# Refining a Minibinder Against a Leviviricetes Coat Protein

The target is a coat protein from Leviviricetes, a class of RNA viruses that infect bacteria. The binder is a small designed protein of 66 residues. Starting from one design, mutations were tried in turn, each on the best design so far, called here the current lead. The structures are predicted models, and each effect was computed by comparing how well those models scored at the interface; nothing was measured.

Target sequence: MALSDPLSITINGTAHSLPRTSAAPNKGTYTSNDGTVQETASHQYGKRNRHLFRVDTSKVAADPFQSSVNARYAMSAYLVIDAPTVGYTVAEQKAVVDGLIAQLSASSGALITKIIGGEN

Starting binder sequence: QHNHPEDALLPPGEALWRAMNEYFDEAYPPDAGPQVFILLADDEAQRAMAAALRQTADELRRRREQ

Backbone model:
């Protein structure tokens, strides 16, 4: 089964449309037309089941030490769910993930800002 | 089958994802409870983490085979 095509993600107020650029039974990639944003869904089945959703971002900006030279900067953000094949239903796993995501998203991401700022 | 040199040919996120799968297969019994994590990393961090996870997975496998 495939995710929506295209996927969409808004980063710093800019919406990115991500058409599917590759597909396989357990993996799909979705990439913006300028190649600066990609999302990957991937699954590993076996003794345990693992699910990945990853956002890869990149930019080109001036090198702070050589202003006439550009450098590539990249950052990736992951969601990984790794679970036994029995003992925890999809609904139980989803419930915990939903709770975490809702908490992180609340109040315009205030908790994310605090964590990046070093609060505990 | 595949060995660690092909990690250098993969994008950093793919190298790390592959390393995670090897590590989790060695480090956690099949019936261990679920784990969920969110990670933010640049390319160098992803490659460093992939290398560390592969090394740890190799060590765990070696100990099990003794």
């Amino acid at each position: 089964m495939a995710l929506s095509d295209p996927l969409s993600i808004t980063i710093n107020g800019t919406a990115h449309s991500l058409p599917r650029t590759s597909a396989a039974p357990n993996k799909g990639t979705y990439t913006s037309n300028d190649g600066t944003v990609q999302e990957t869904a991937s699954h590993q089945y076996g003794k345990r089941n693992r699910h990945l959703f990853r956002v890869d971002t990149s930019k080109v900006a001036a090198d702070p030490f050589q202003s006439s030279v550009n450098a590539r900067y990249a950052m990736s953000a992951y969601l990984v769910i790794d679970a036994p094949t029995v003992g925890y239903t999809v609904a139980e796993q989803k419930a915990v993930v939903d709770g975490l995501i809702a908490q992180l998203s609340a109040s315009s991401g205030a908790l994310i800002t605090k964590i990046i700022g070093g609060e505990n | 089958q595949h060995n660690h040199p092909e990690d250098a040919l993969l994008p950093p996120g793919e190298a790390l994802w592959r390393a995670m799968n090897e590590y989790f297969d060695e480090a956690y019994p099949p019936d261990a409870g679920p784990q969920v994590f969110i990670l933010l990393a640049d390319d160098e961090a992803q490659r460093a983490m992939a290398a560390a996870l592969r090394q740890t997975a190799d060590e765990l496998r070696r100990r099990r085979e003794q």

## The site

The target offers a broad surface built mostly from strands. Its middle is greasy, with Y78, V80 and I81 in line and M75 and A77 nearby. Positive charge surrounds this: K27, R50 and R54 on strands, K47 and R48 in a loop. Near the other edge lie A83, P84, Y88 and V97.

The starting binder meets the site with three elements. Its helix 2 carries E14, W17, N21 and D25 across the target's charged and polar strands. Its strand 1, residues 35 to 41, pairs backbone to backbone with target residues 76 to 82. The loop between them, residues 29 to 34, runs past the target's K47 and R48.

## The loop, helix 1 and helix 3

The first design combined A32G + Q46L. In the starting binder, the backbone of loop residue A32 hydrogen-bonded to the target's R48, while Q46 on helix 3 hydrogen-bonded to the target's S76 and Y78 and lay against Y78. With A32G + Q46L on the binder, predicted binding was down versus the current lead, which stayed unchanged. The model gave no reliable placement for either new residue. One plausible reason is that leucine, being nonpolar, cannot replace glutamine's side-chain hydrogen bonds, but the two mutations were not separated.

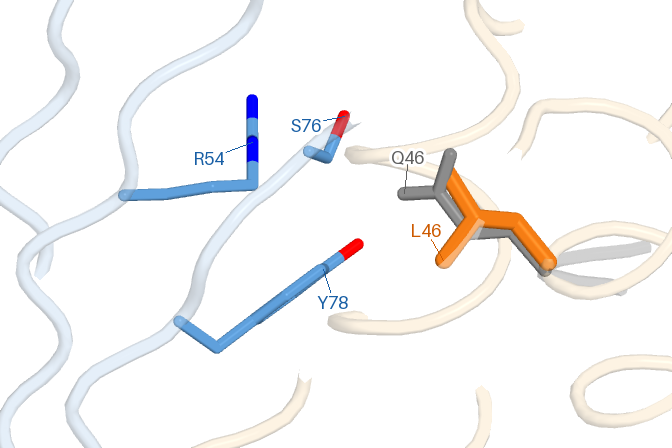
Q46L on the binder, with the old side chain in gray, the new one in orange and target residues R54, S76 and Y78 in blue. Throughout, dashed lines are the polar contacts of just the one model drawn; some don't hold up in repeat predictions, and the text doesn't count them.

Next came L9N, on the binder's helix 1. L9 had no steady contact with the target. Relative to the current lead, L9N was predicted to leave complex formation with the target unaffected, and it was not carried forward. N9 had no steady contact either, which probably explains the result.

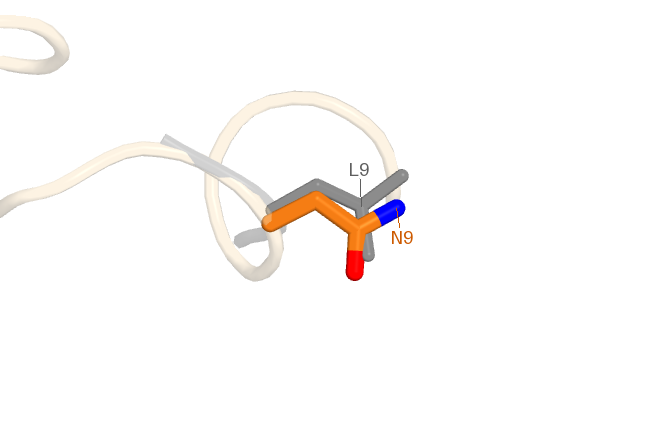
L9N on the binder's helix 1, where no target residue is close enough to be drawn.

L39M + Q46N followed. L39, on the binder's strand 1, paired through its backbone with the target's Y78 and also covered that tyrosine with its side chain. Q46 had the contacts described above. L39M + Q46N was predicted to leave the binder's hold on the target as it was, so the lead stayed in place. M39 kept both contacts with Y78, and N46 kept its hydrogen bonds to S76 and Y78 but no longer lay against Y78. Asparagine is shorter than glutamine yet still polar, which may be why so much was retained.

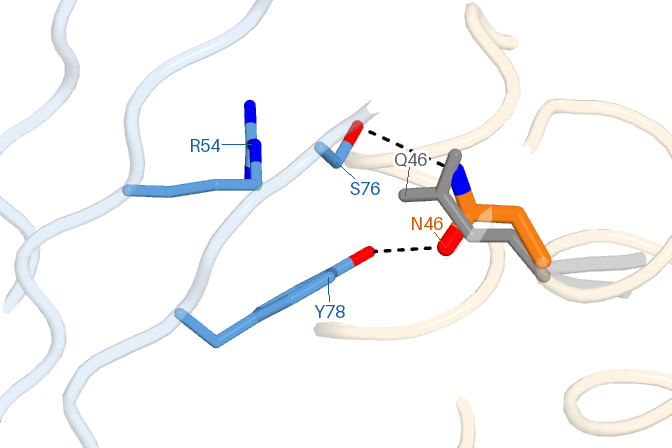
Q46N on the binder's helix 3, near target residues R54, S76 and Y78.

## The tryptophan of helix 2 and the core of strand 1

W17L + L40I changed two buried positions. W17, on the binder's helix 2, hydrogen-bonded to the target's S42 and spread over S42, R50, H51, L52 and V80. L40, on strand 1, sat against the target's M75 and A77. The prediction was that a binder with W17L + L40I would bind the target much worse than the current lead, which was kept. Neither new residue could be placed with confidence. Leucine is smaller than tryptophan and cannot form a side-chain hydrogen bond, a likely part of the loss, though L40I was changed at the same time.

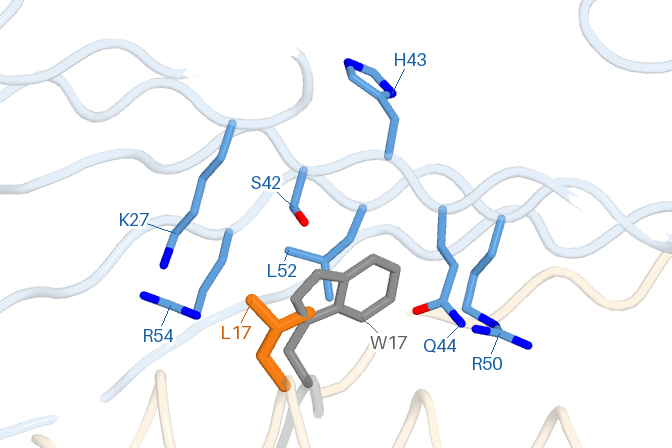
W17L on the binder's helix 2, with target residues K27, S42, H43, Q44, R50, L52 and R54.

L39F was then made alone, at the strand 1 position that faces the target's Y78. With L39F on the binder, predicted binding was up by a large margin versus the current lead, and L39F became part of the new lead. F39 kept the backbone pairing and the packing on Y78. Nearby, the binder's M20 shifted from the target's Y78 to V80, F24 gained contact with D82, I38 gained contact with L79, and V36 lost I81. A larger, aromatic side chain probably suits the aromatic ring of Y78 better than leucine did.

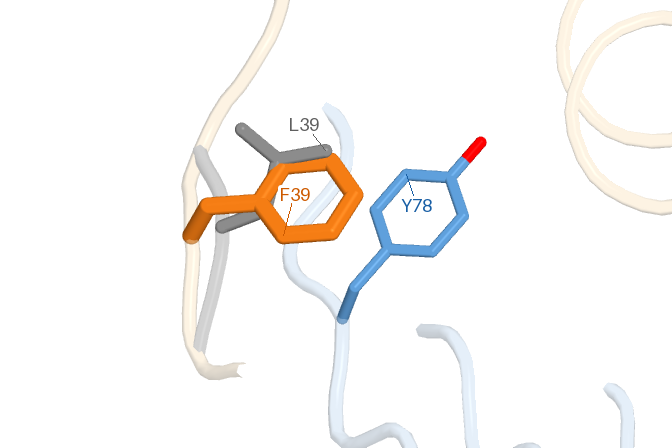
L39F on the binder's strand 1, facing target residue Y78.

F37V concerned the neighboring inward-facing position. F37 paired through its backbone with the target's V80 and packed against it. Relative to the current lead, F37V was predicted to strongly disfavor complex formation with the target, and the lead did not change. V37 kept the backbone pairing but lost the side-chain packing, and the binder's Q35 lost its hydrogen bond to the target's D82. Valine is probably too small to fill the space phenylalanine had occupied.

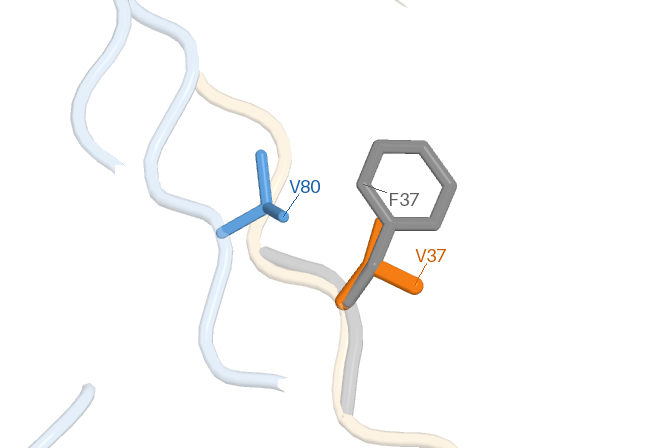
F37V on the binder's strand 1, beside target residue V80.

I38V was a subtler change on the same strand. I38 touched the target's L79 and L100. I38V was predicted to leave the binder's hold on the target looser than in the current lead, and it was set aside. V38 still reached L100 but no longer L79, consistent with valine being one carbon shorter than isoleucine.

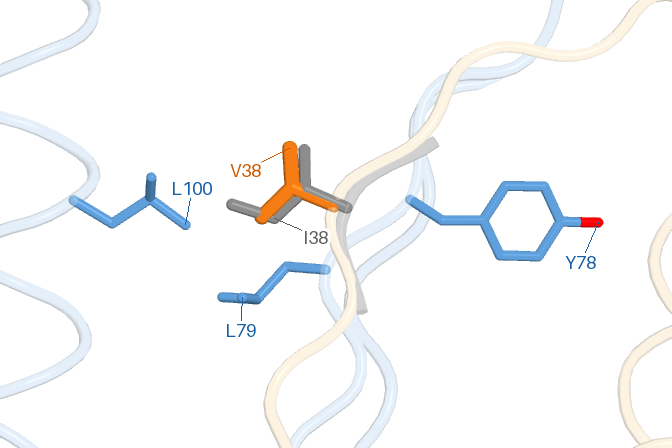
I38V on the binder's strand 1, near target residues Y78, L79 and L100.

## The middle of helix 2

P5S + F24L paired a helix 1 residue with one on helix 2. P5 had no steady contact with the target; F24 lay against the target's R50 and D82. The prediction was that a binder with P5S + F24L would bind the target about as well as the current lead, which therefore stayed. S5 remained without contact, and L24 still covered R50 and D82, although the backbone of the binder's P29 lost its hydrogen bond to the target's R48. Leucine appears large enough to do phenylalanine's work here.

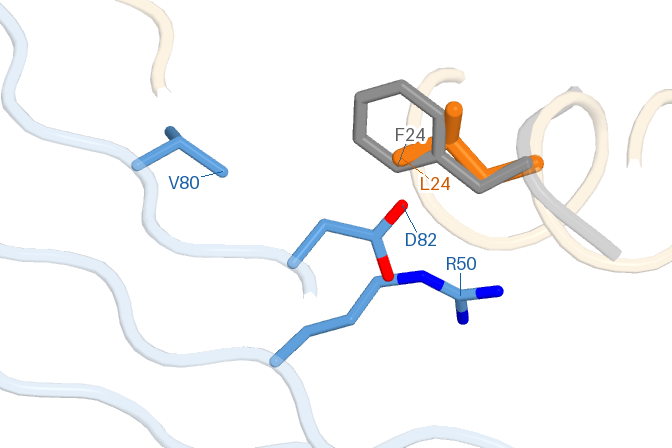
F24L on the binder's helix 2, with target residues R50, V80 and D82.

N21F + I38V came next. In the lead, N21 on helix 2 rested against the target's Q44, and I38 touched L79 and L100. With N21F + I38V on the binder, predicted binding was far down versus the current lead, which was retained. The model placed neither residue reliably. I38V alone had been predicted to cost less, so N21F probably added to the damage; a bulky, nonpolar ring may fit poorly beside the polar Q44.

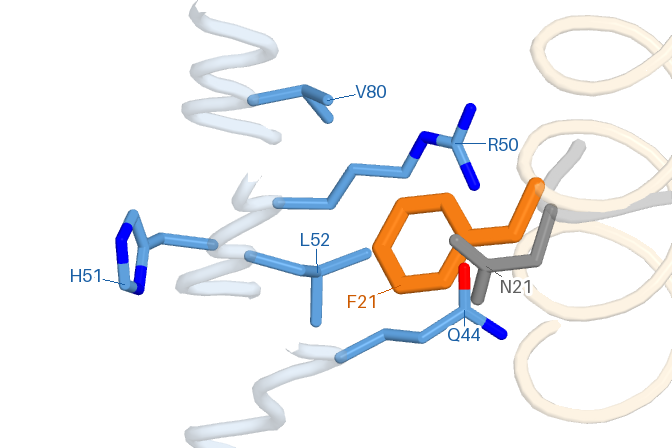
N21F on the binder's helix 2, near target residues Q44, R50, H51, L52 and V80.

## The charged positions of helix 2

E14R reversed a charge. E14 formed salt bridges with the target's K27 and R54. Relative to the current lead, E14R was predicted to strongly disfavor complex formation with the target, so E14 stayed. R14 sat close to K27, positive beside positive, and repulsion is the likely reason.

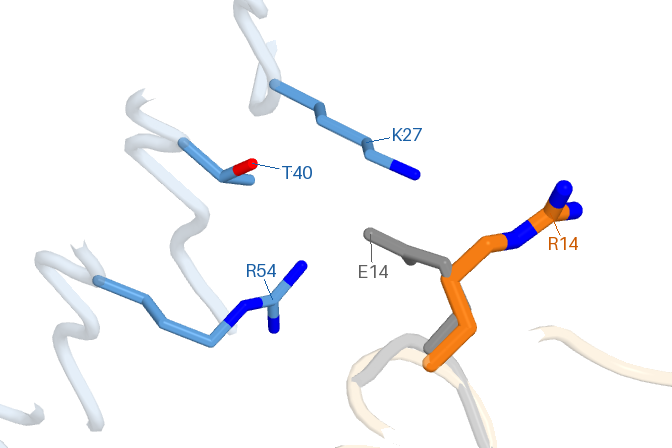
E14R on the binder's helix 2, near target residues K27, T40 and R54.

D25K did the same further along the helix, where D25 formed a salt bridge with the target's R50. D25K was predicted to leave the binder's hold on the target far looser than in the current lead, which was kept. K25 made only slight contact with R50. The binder's Y28 gained contact with the target's R48 and V36 with I81, while Q35 lost its hydrogen bond to D82. Losing an attraction and placing a positive charge near R50 probably outweighed the gains.

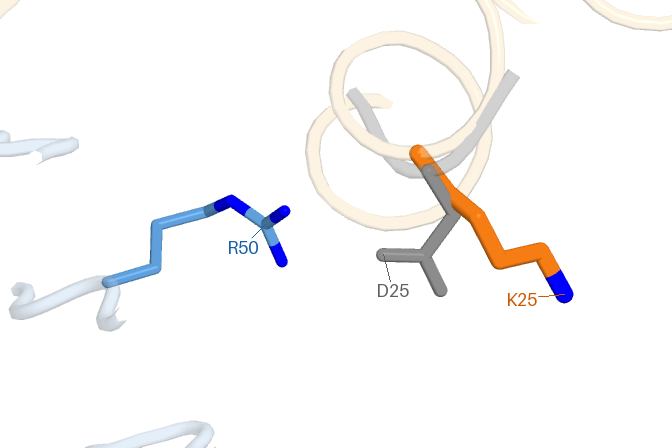
D25K on the binder's helix 2, beside target residue R50.

E14I returned to position 14, this time removing the charge without reversing it. The salt bridges at stake were again those with the target's K27 and R54. The prediction was that a binder with E14I would bind the target much worse than the current lead, and E14 remained. I14 only grazed K27 and R54. An uncharged side chain cannot form a salt bridge, which likely accounts for the loss.

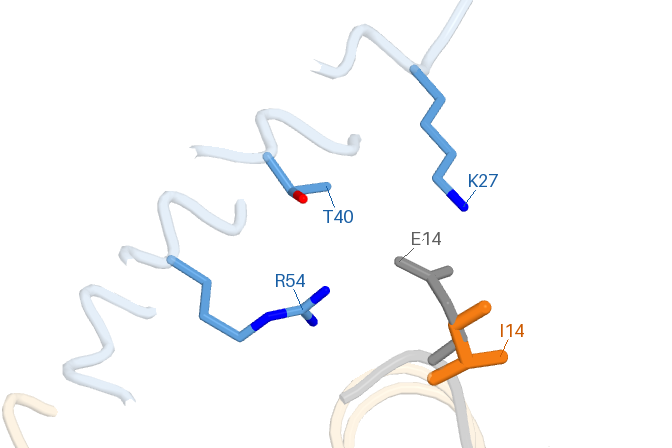
E14I on the binder's helix 2, near target residues K27, T40 and R54.

## Polar neighbors on helix 2 and the loop

N21S + P30H joined helix 2 to the loop. N21 rested against the target's Q44; P30 packed on K47, and its backbone hydrogen-bonded to R48. With N21S + P30H on the binder, predicted binding was far down versus the current lead, which stood. Neither new residue was placed confidently, so the contacts cannot say which mutation mattered more.

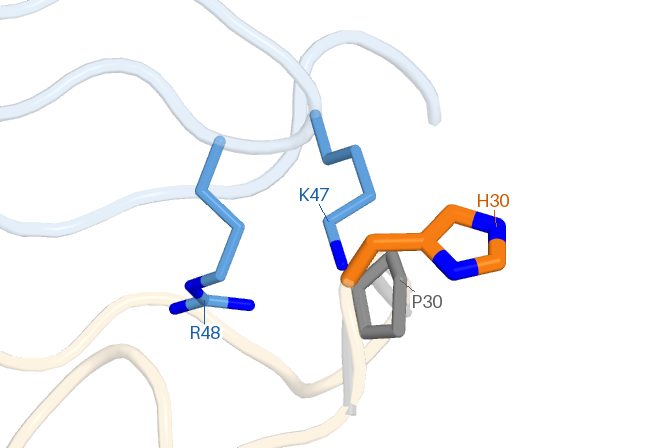
P30H in the binder's loop, near target residues K47 and R48.

N21S + D25E kept both positions polar. N21 rested against the target's Q44, and D25 held its salt bridge with R50. Relative to the current lead, N21S + D25E was predicted to strongly disfavor complex formation with the target, and neither mutation was adopted. Yet S21 hydrogen-bonded to Q44, and E25 kept the salt bridge. The binder's W17, F24 and Y28 gained contacts with the target's H51, V80 and R48 respectively, while Q35 lost its hydrogen bond to D82. These contacts do not explain so large a drop.

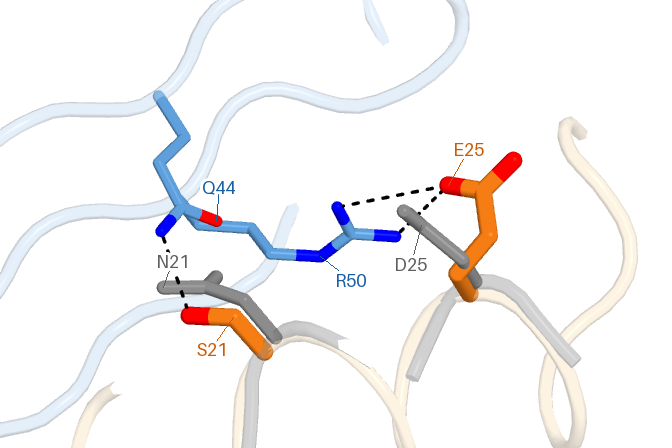
N21S + D25E on the binder's helix 2, with target residues Q44 and R50.

## The loop and its neighbors

A32G + F37L touched the loop and strand 1. The backbone of A32 hydrogen-bonded to the target's R48; F37 paired with and packed on V80. A32G + F37L was predicted to leave the binder's hold on the target looser than in the current lead, which was unchanged. Both residues kept their listed contacts, but the binder's F24 lost the target's D82 and P30 lost its backbone hydrogen bond to R48. Leucine may fill the space by V80 less well than phenylalanine, though A32G could also have contributed.

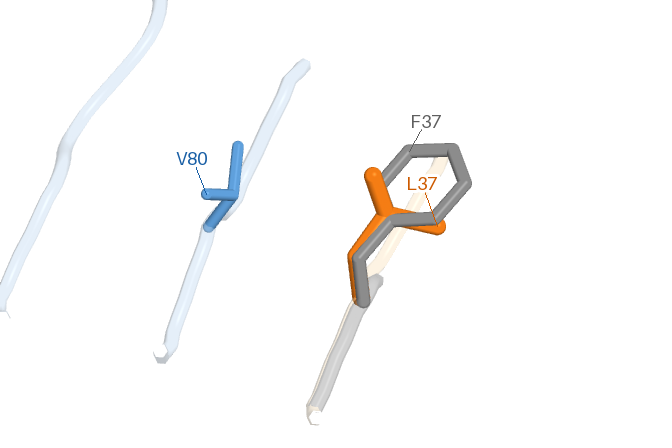
F37L on the binder's strand 1, beside target residue V80.

F24L + P34L combined helix 2 with the end of the loop. F24 lay against the target's R50 and D82, and P34 against A83, P84 and Y88. The prediction was that a binder with F24L + P34L would bind the target better than the current lead, so both mutations were carried forward. L24 kept its contacts. L34 kept A83 and Y88, exchanged P84 for Q93, and came at the cost of two hydrogen bonds, from P29 to R48 and from Q35 to D82. Since F24L had made no predicted difference alongside P5S, P34L is the likelier source of the gain, perhaps because leucine's longer side chain reaches further.

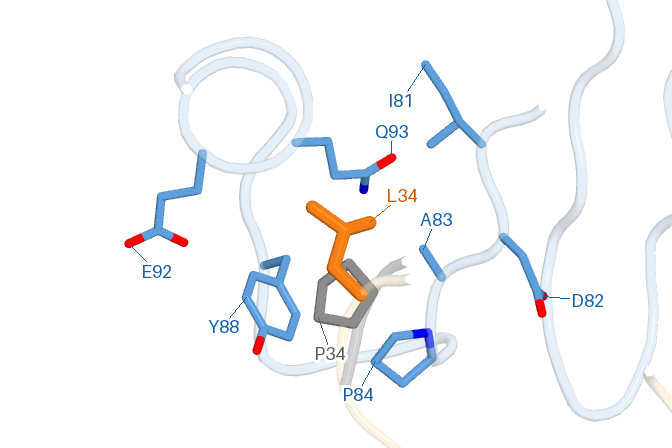
P34L in the binder's loop, near target residues I81, D82, A83, P84, Y88, E92 and Q93.

## The two ends of the interface

G13K + L24Y altered helix 2 at its start and middle. The backbone of G13 hydrogen-bonded to the target's R54, and L24 covered R50 and D82. With G13K + L24Y on the binder, predicted binding was far down versus the current lead, which was kept. K13 gained a salt bridge with the target's D56 and a hydrogen bond to Q38, but its positive charge also sat near R54. Y24 kept R50 and lost D82. Crowding of like charges at R54 may be part of the cause, though the mutations were not separated.

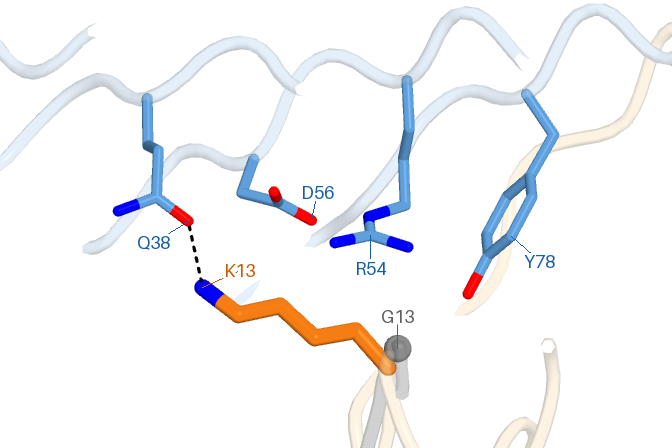
G13K at the start of the binder's helix 2, near target residues Q38, R54, D56 and Y78.

Q35N was made at the start of strand 1, where Q35 paired through its backbone with the target's D82 and packed on it. Relative to the current lead, Q35N was predicted to leave complex formation with the target unaffected, and Q35 stayed. N35 kept those contacts and added a hydrogen bond to D82, while the backbone of P29 regained its bond to R48. The two side chains are both polar and carry the same amide group, which may be why they proved interchangeable.

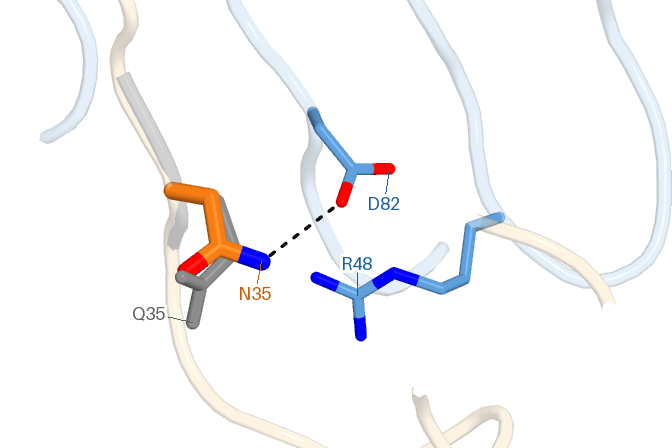
Q35N at the start of the binder's strand 1, near target residues R48 and D82.

## The final design

The best design overall carries F24L + P34L + L39F, and its predicted binding is far better than that of the starting binder.

Final binder sequence: QHNHPEDALLPPGEALWRAMNEYLDEAYPPDAGLQVFIFLADDEAQRAMAAALRQTADELRRRREQ

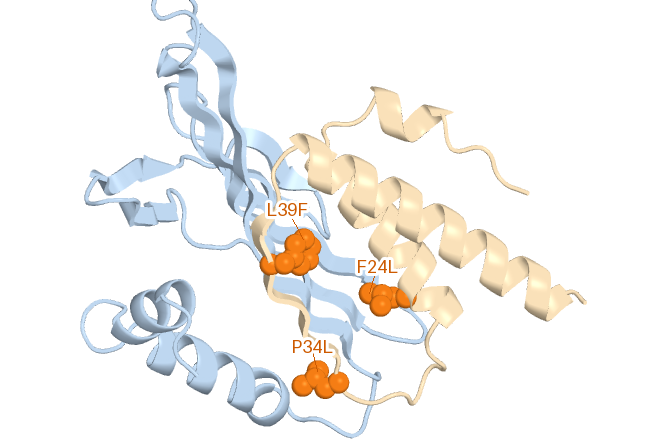
The whole final complex, with the target in pale blue, the binder in pale orange and the side chains that differ from the start as orange spheres.

## What this target wants from a binder

The predictions favor a binder strand that pairs with target residues 76 to 82 and presents nonpolar side chains of the right size. Position 39 favors phenylalanine against the target's Y78; leucine served less well, and methionine, tested alongside Q46N, seemed no better than leucine. Position 37 favors phenylalanine against V80, with valine clearly too small and leucine doubtful. Position 38 favors isoleucine over valine. Position 35 accepts either glutamine or asparagine.

On helix 2, the predictions favor acids facing the target's positive charges: glutamate at 14 for K27 and R54, and aspartate at 25 for R50. Glutamate at 25 kept the salt bridge but appeared only in a much weaker pair, so it remains unresolved. Tryptophan at 17 and asparagine at 21 look worth keeping, though their replacements were always tested with other mutations. Position 24 tolerates leucine as well as phenylalanine.

In the loop, leucine at 34 is probably helpful beside A83, Y88 and Q93. At 46, a polar side chain that can hydrogen-bond to S76 and Y78 seems preferable to leucine.

What the predictions advise against is most consistent for charge: avoid placing lysine or arginine near K27, R50 or R54, and avoid giving up the acid at 14 even for a neutral residue. They also caution against shrinking the side chains that cover Y78, L79 and V80. Finally, the pair N21S + D25E shows that preserved contacts do not guarantee preserved predicted binding.